Designing a minibinder against an Asp23/Gls24 family protein

The target was an Asp23/Gls24 family envelope stress response protein from Actinomycetes.

Target sequence: MSSINPQPHLIDGVDVPGVAEAVRACPGVADLDEGLAGSVVSYLPGSRVPGVRVDAERVTVQIRAQWGVPVAELGRHVRAAVSPLVGGRTVDVVVSDIDTPASDGADSPGAG

Starting binder sequence: PRRLRLNLIQREDMPPGSDYNPVAEKTDDGRYQLEVPASADLWFELDGNTVTLTIRFFNLDTGEIVTVTFTFTLDDDDQ

Modelled complex:
């Protein structure tokens, strides 16, 4: 039986993959998003976690949101899910992209 | 699907006083960036290709409710 090393990929005491998983589980989050500049990303040995950045006094999460969820409420949910994981840091939520509904043809009649 | 490409930054430690003036700044990649307090209320409205973002917050210095509106045009997903 191999010994599992439960050293999660911590950055300054923050379990970055755990933060990412909590964000993705929030209703209304389509996915994490690192943005075009890649400014919100965490680099771990052998991997990278888009959309999560740990700083000394804050954690920033960046997401693509689904349309129809109130964005203030989405931000509140994400902050609530992430806040227990970040060691007392504030949590900033960046919505970098929003999927909008189709503009036309959504109710086109089908051929019977 | 069409996407609104906006960096909307909801900051938890940002009390909105009289020195908070929300400005949507355009980045080099054509995307607007906007910082708002996490305490602000905000919502989107869609009309055709036009998205309107309204931000409503309580100015902590004056005690007044302030409303600011931004308008964006959606692009098709064919860049």
């Amino acid at each position: 039986m191999s010994s599992i090393n439960p050293q999660p990929h911590l950055i300054d005491g923050v379990d970055v993959p755990g933060v990412a998983e909590a964000v993705r589980a929030c209703p209304g989050v389509a996915d994490l998003d690192e943005g075009l500049a890649g400014s919100v990303v965490s680099y771990l040995p052998g991997s990278r976690v888009p959309g999560v950045r740990v700083d000394a006094e804050r954690v920033t999460v960046q997401i693509r949101a689904q349309w129809g969820v109130p964005v203030a409420e989405l931000g509140r949910h994400v902050r609530a899910a992430v806040s227990p994981l970040v060691g007392g840091r504030t949590v900033d939520v960046v919505v970098s992209d929003i999927d909008t509904p189709a503009s036309d043809g959504a109710d086109s009649p089908g051929a019977g | 699907p069409r996407r609104l490409r906006l960096n909307l930054i909801q900051r938890e430690d940002m009390p909105p006083g009289s020195d908070y003036n929300p400005v949507a700044e355009k980045t080099d990649d054509g995307r607007y960036q906007l910082e708002v307090p996490a305490s602000a209320d905000l919502w989107f409205e869609l009309d055709g290709n036009t998205v309107t973002l309204t931000i409503r917050f309580f100015n902590l210095d004056t005690g007044e409710i302030v409303t600011v509106t931004f308008t964006f045009t959606l692009d098709d997903d064919d860049q």

All structures and binding effects described here were predicted by computation, and none was measured in an experiment.

1. The first trial gave the binder glutamate in place of Leu8 and aspartate in place of Glu12. Leu8 had paired backbones with target Val95; Glu12 had rested against target Arg79 and Thr90 and hydrogen-bonded to Val91 and Asp92. The pair was predicted to be severely damaging. No reliable complex emerged, possibly because charge at position 8 suited the target's nearby valines poorly.

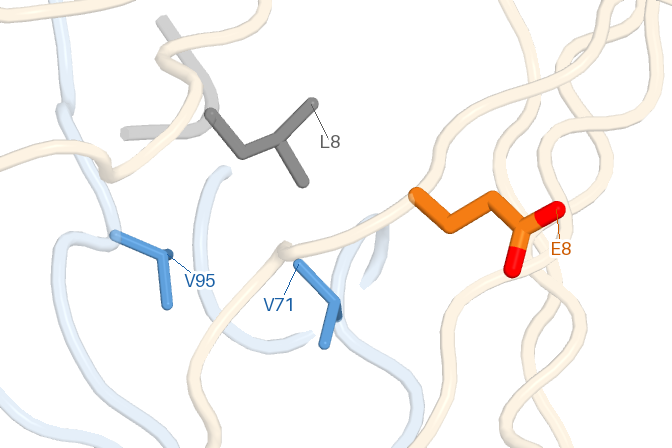
Glutamate (orange) in place of Leu8 (gray), overlaid on the parent's pose, with target Val71 and Val95 (blue). In every panel, a dashed line is a polar contact in that particular model; the description keeps to bonds found in a majority of the models.

2. Next came histidine in place of Glu12 and tryptophan in place of Arg31, which had hydrogen-bonded to the backbone of target Ser96. These substitutions were predicted to be highly damaging. The binder could not be placed with confidence, and neither could be blamed individually.

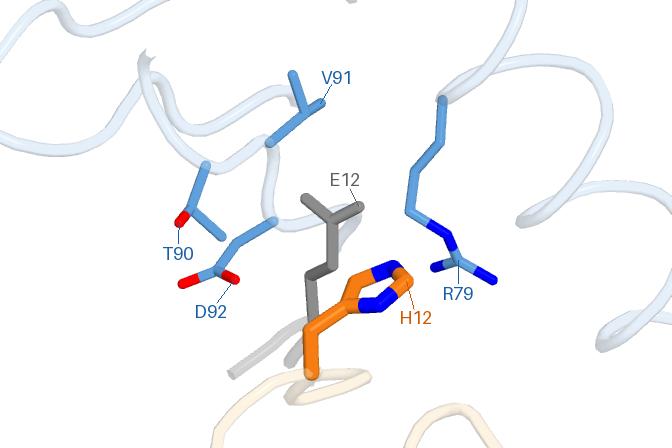
Histidine in place of Glu12, with target Arg79, Thr90, Val91 and Asp92.

3. This trial combined arginine in place of Gln10 with aspartate in place of Asn21. Gln10 had hydrogen-bonded to target Val71 and Val93, while Asn21 had no lasting contact. The predicted effect was very damaging, with no dependable binding arrangement. A long, charged side chain may have fitted badly among the valines.

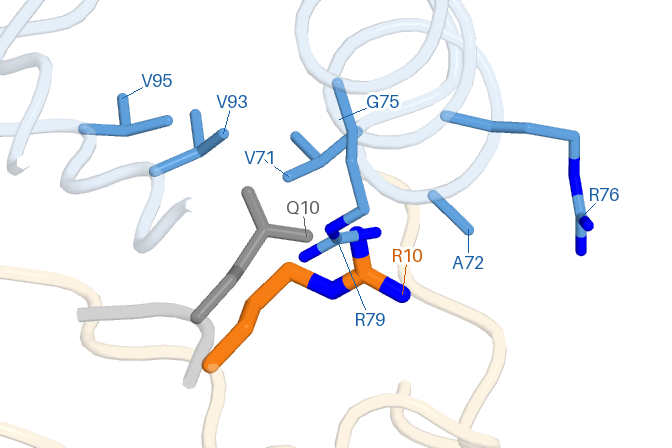
Arginine in place of Gln10, with target Val71, Arg79 and Val93.

4. Tyrosine in place of Leu6, which had grazed target Val95 through Asp97, accompanied arginine in place of Glu12, beside target Arg79. The combination was predicted to be severely damaging. Repulsion between the arginines was plausible, but there was no trustworthy structure to examine.

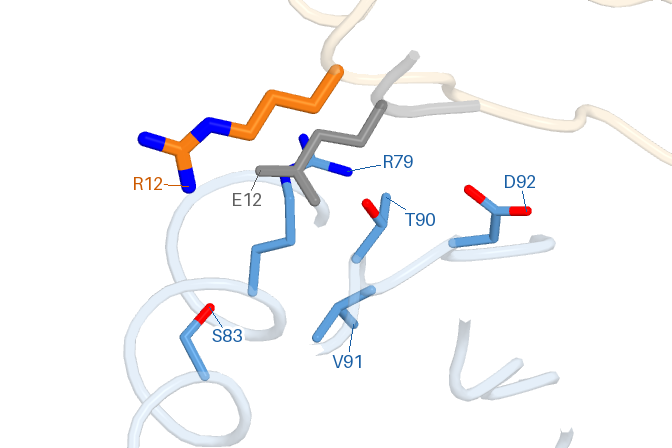
Arginine in place of Glu12, with target Arg79, Thr90 and Asp92.

5. The binder received valine in place of both Arg3 and Asp41. Arg3 had formed salt bridges with target Asp97 and Asp99 while lying against Arg64; Asp41 had brushed target Ala72. The pair was predicted to be tolerated, leaving the parent sequence unchanged. Val3 touched target Asp97, which gained bonds to binder Leu6 and Arg31, perhaps offsetting the lost bridges.

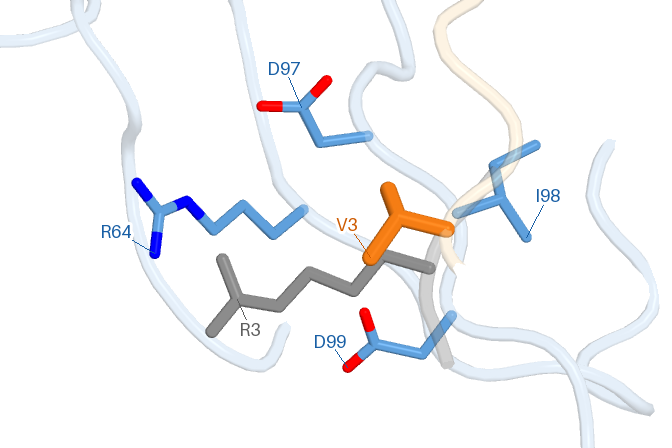
Valine in place of Arg3, with target Arg64, Asp97 and Asp99.

6. Lysine in place of Leu4 came with valine in place of Gln10. The old residues had made backbone and packing contacts with target Ile98 and Val93, respectively. The changes were predicted to be highly damaging, and no convincing complex resulted. Charge beside hydrophobic Ile98 was one possible cause, too small a residue at position 10 another.

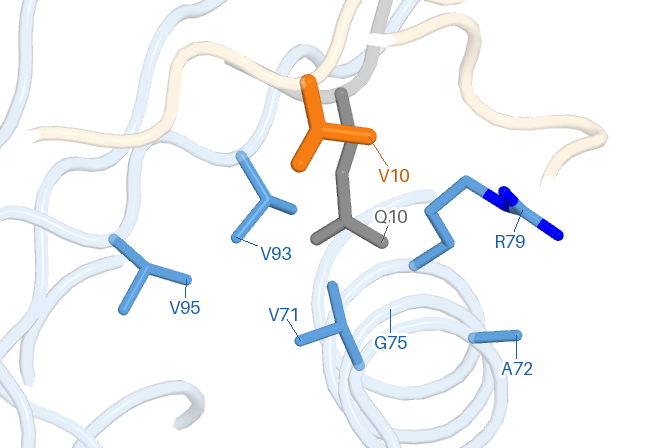
Valine in place of Gln10, with target Val71, Val93 and Val95.

7. This trial put isoleucine in place of Gln10 and glutamine in place of Glu12, both along the target's Thr90 to Val93 strand. Predicted to be strongly advantageous, the variant became the parent sequence. Ile10 kept the Val93 contacts but lost the hydrogen bond to target Val71, and Gln12 kept all of glutamate's contacts. The gain may have come from a nonpolar residue among valines, less negative charge near target Asp92, or both.

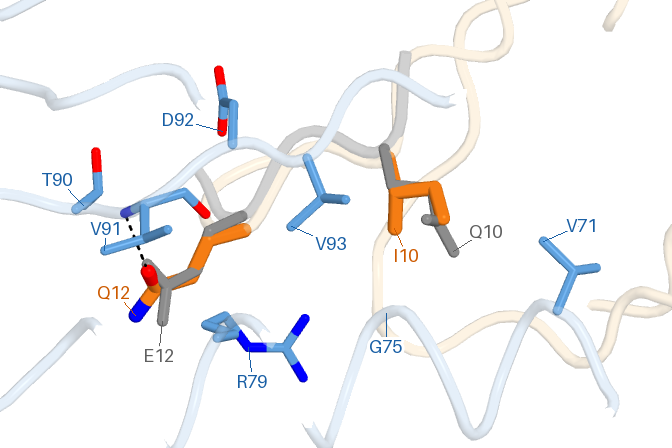
Isoleucine in place of Gln10 and glutamine in place of Glu12, with target Val71, Arg79, Asp92 and Val93.

8. Alanine in place of Leu42, which had leaned on target Val71 and Ala72, was paired with leucine in place of Asp77, which had no stable contact. The result was predicted to be advantageous, and both were kept. Ala42 made backbone hydrogen bonds with Val71 and Ala72, and binder Ala40 bonded to target Arg76. The smaller side chain probably let this strand approach more closely.

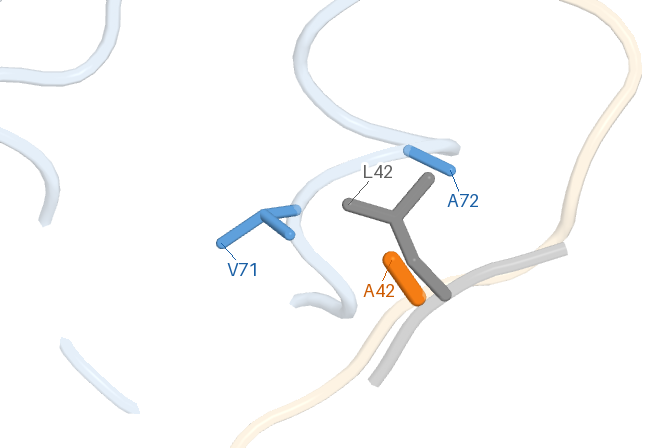
Alanine in place of Leu42, with target Val71 and Ala72.

9. The substitutions were valine in place of Pro1, glutamine in place of Arg3 and tyrosine in place of Leu46. Pro1 had no regular partner, Arg3 had bridged to target Asp97 and Asp99, and Leu46 had touched target Trp67 and Pro101. Together they were predicted to be very damaging. All the new residues touched the target, but Arg3's bridges and the binder's bonds to target Arg76 disappeared. Given trial 5, losing Arg3 alone seemed an insufficient explanation.

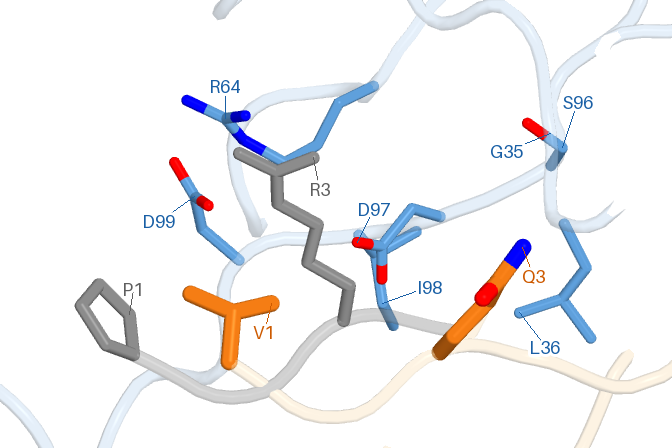
Glutamine in place of Arg3 and valine in place of Pro1, with the old binder overlaid on the new pose near target Leu36, Asp97 and Asp99.

10. Valine in place of Leu8 joined serine in place of Gln12. Leu8 had contacted target Val71 and Val95, and Gln12 target Arg79 and Thr90 through Asp92. The changes were predicted to be tolerated but were not carried forward. Val8 preserved leucine's contacts, while Ser12 held only Arg79 and Val91, suggesting that the others were dispensable.

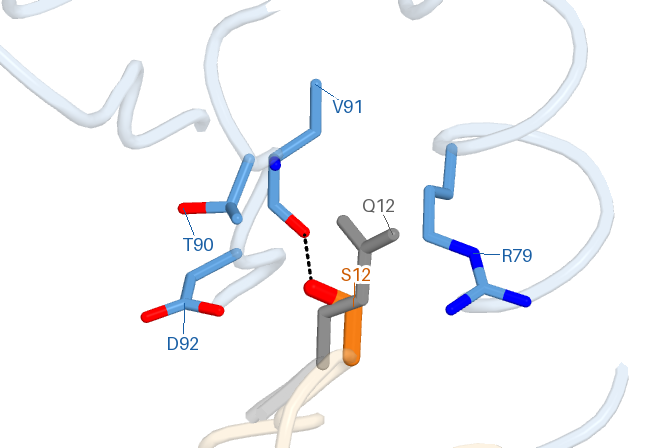
Serine in place of Gln12, with target Arg79, Thr90, Val91 and Asp92.

11. The binder took threonine in place of Asp13, which had lain against target Thr90, and isoleucine in place of Thr50, which lacked a persistent contact. This was predicted to be advantageous, and both entered the parent sequence. Thr13 only skimmed target Thr90 and Asp92, Ile50 found no partner, and binder Leu4 regained packing against target Ile98. The contacts did not clearly explain the gain.

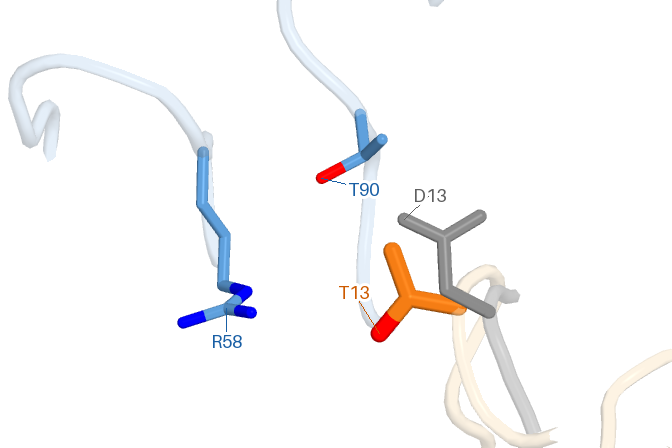
Threonine in place of Asp13, with target Arg58 and Thr90.

12. This trial introduced tyrosine in place of Leu6, alanine in place of Ser39 and glutamate in place of Asp47. Leu6 had paired backbones with target Ser96, Ser39 had grazed target Arg76, and Asp47 had no lasting contact. The set was predicted to be severely damaging. The Ser96 bond vanished, as did binder Arg5's salt bridge to target Asp97, so the bulky ring may have disturbed this stretch.

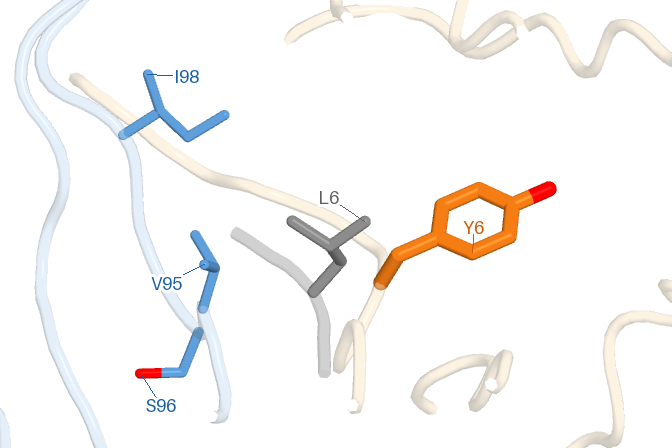
Tyrosine in place of Leu6, with target Val95, Ser96 and Ile98.

13. Phenylalanine in place of Ile10 came with threonine in place of Gly17 and valine in place of Leu74. Ile10 had sat against target Val71 and Val93, Leu74 had brushed target Thr100, and Gly17 had no regular partner. The combination was predicted to be advantageous and was adopted. Phe10 kept the Val93 backbone bond, added one to target Arg79, and covered Val71, Ala72 and Val95. Fuller hydrophobic packing was the likeliest reason, since neither other new residue engaged the target.

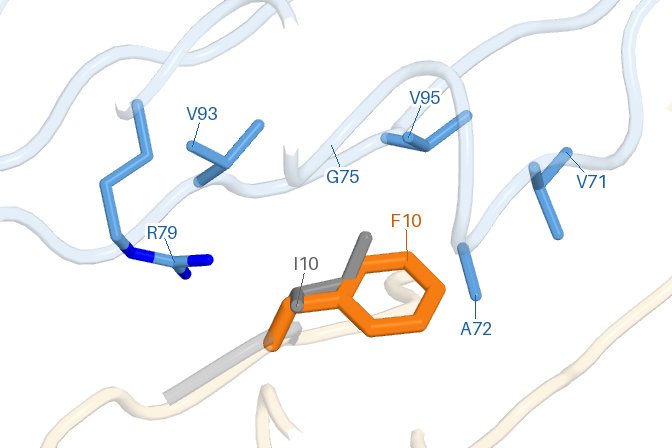
Phenylalanine in place of Ile10, with target Val71, Ala72, Val93 and Val95.

14. Lysine went in place of both Leu8, which had contacted target Val71 and Val95, and Ala42, which had bonded to target Val71 and Ala72. A highly damaging effect was predicted, with no credible bound arrangement. As in trial 1, charge probably suited this nonpolar patch poorly.

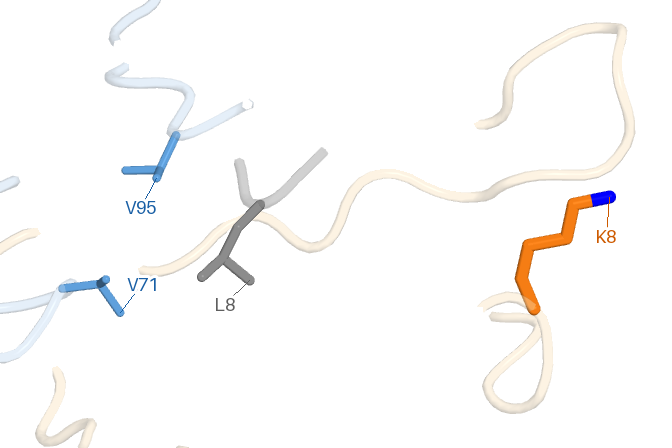
Lysine in place of Leu8, overlaid on the parent's pose, with target Val71 and Val95.

15. Histidine in place of Arg31 accompanied aspartate in place of Glu45. Arg31 had touched target Leu36 and hydrogen-bonded to Ser96; Glu45 had scarcely reached target Trp67. The pair was predicted to be very damaging. His31 still met Leu36, but both it and binder Leu6 lacked bonds to Ser96, perhaps because histidine was too short to secure that region.

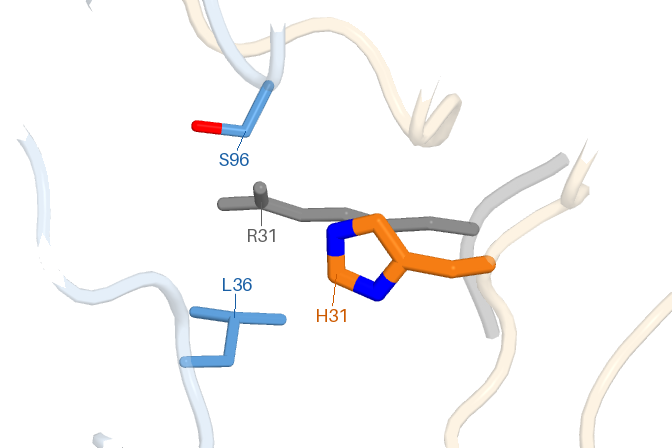
Histidine in place of Arg31, with target Leu36 and Ser96.

16. Phenylalanine in place of Leu4, which had contacted target Ile98 and Thr100, was combined with histidine in place of Arg31, the partner of target Ser96. This was predicted to be damaging. Phe4 added contact with target Trp67, but His31 again missed the Ser96 bond, making it the likelier cause, although it was never tested alone.

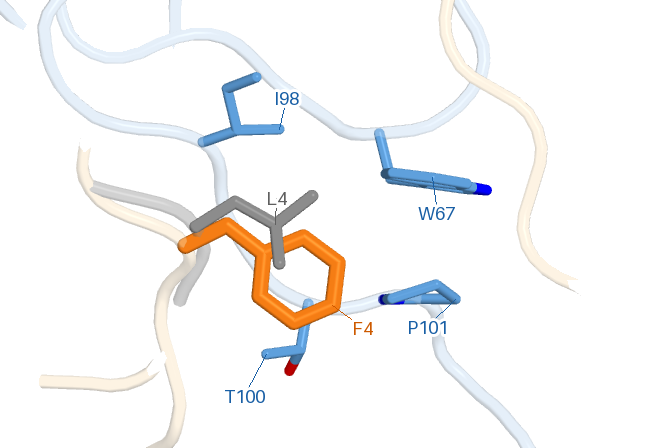
Phenylalanine in place of Leu4, with target Trp67, Ile98 and Thr100.

The best design came from trial 13 and also carried the substitutions of trials 7, 8 and 11. Together these were predicted to be strongly advantageous over the start.

Final binder sequence: PRRLRLNLIFRQTMPPTSDYNPVAEKTDDGRYQLEVPASADAWFELDGNIVTLTIRFFNLDTGEIVTVTFTFTVDDLDQ

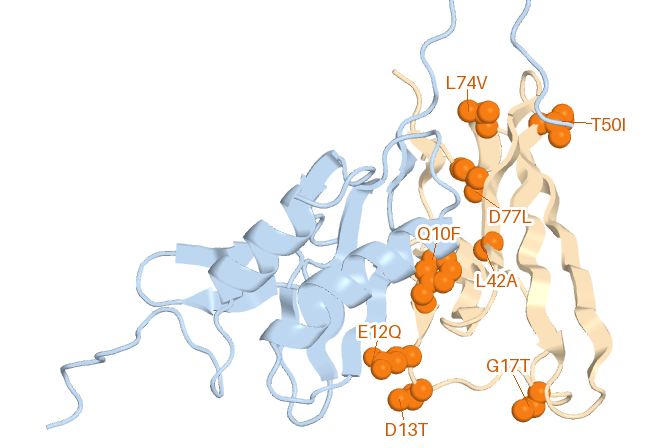
The final complex, with the target pale blue, the binder pale orange and side chains differing from the start as orange spheres.

The predictions favored a binder that paired its backbone with the target's Val93 to Thr100 stretch through positions 2, 4, 6, 8 and 10. Around target Val71, they favored nonpolar side chains: leucine or valine at binder position 8, isoleucine or preferably phenylalanine at 10, and a small alanine at 42. Binder Phe44 and Leu46 covered target Trp67. Among polar residues, the predictions favored neutral glutamine or serine at binder position 12 and arginine at 31, with binder Arg5 and Arg11 bridging to target Asp97 and Asp92.

They disfavored variants with charge at binder positions 4, 8, 10 or 42, tyrosine at 6 or 46, aspartate, histidine or arginine at 12, and histidine or tryptophan at 31. Because every trial changed several residues, each of these preferences remained an inference.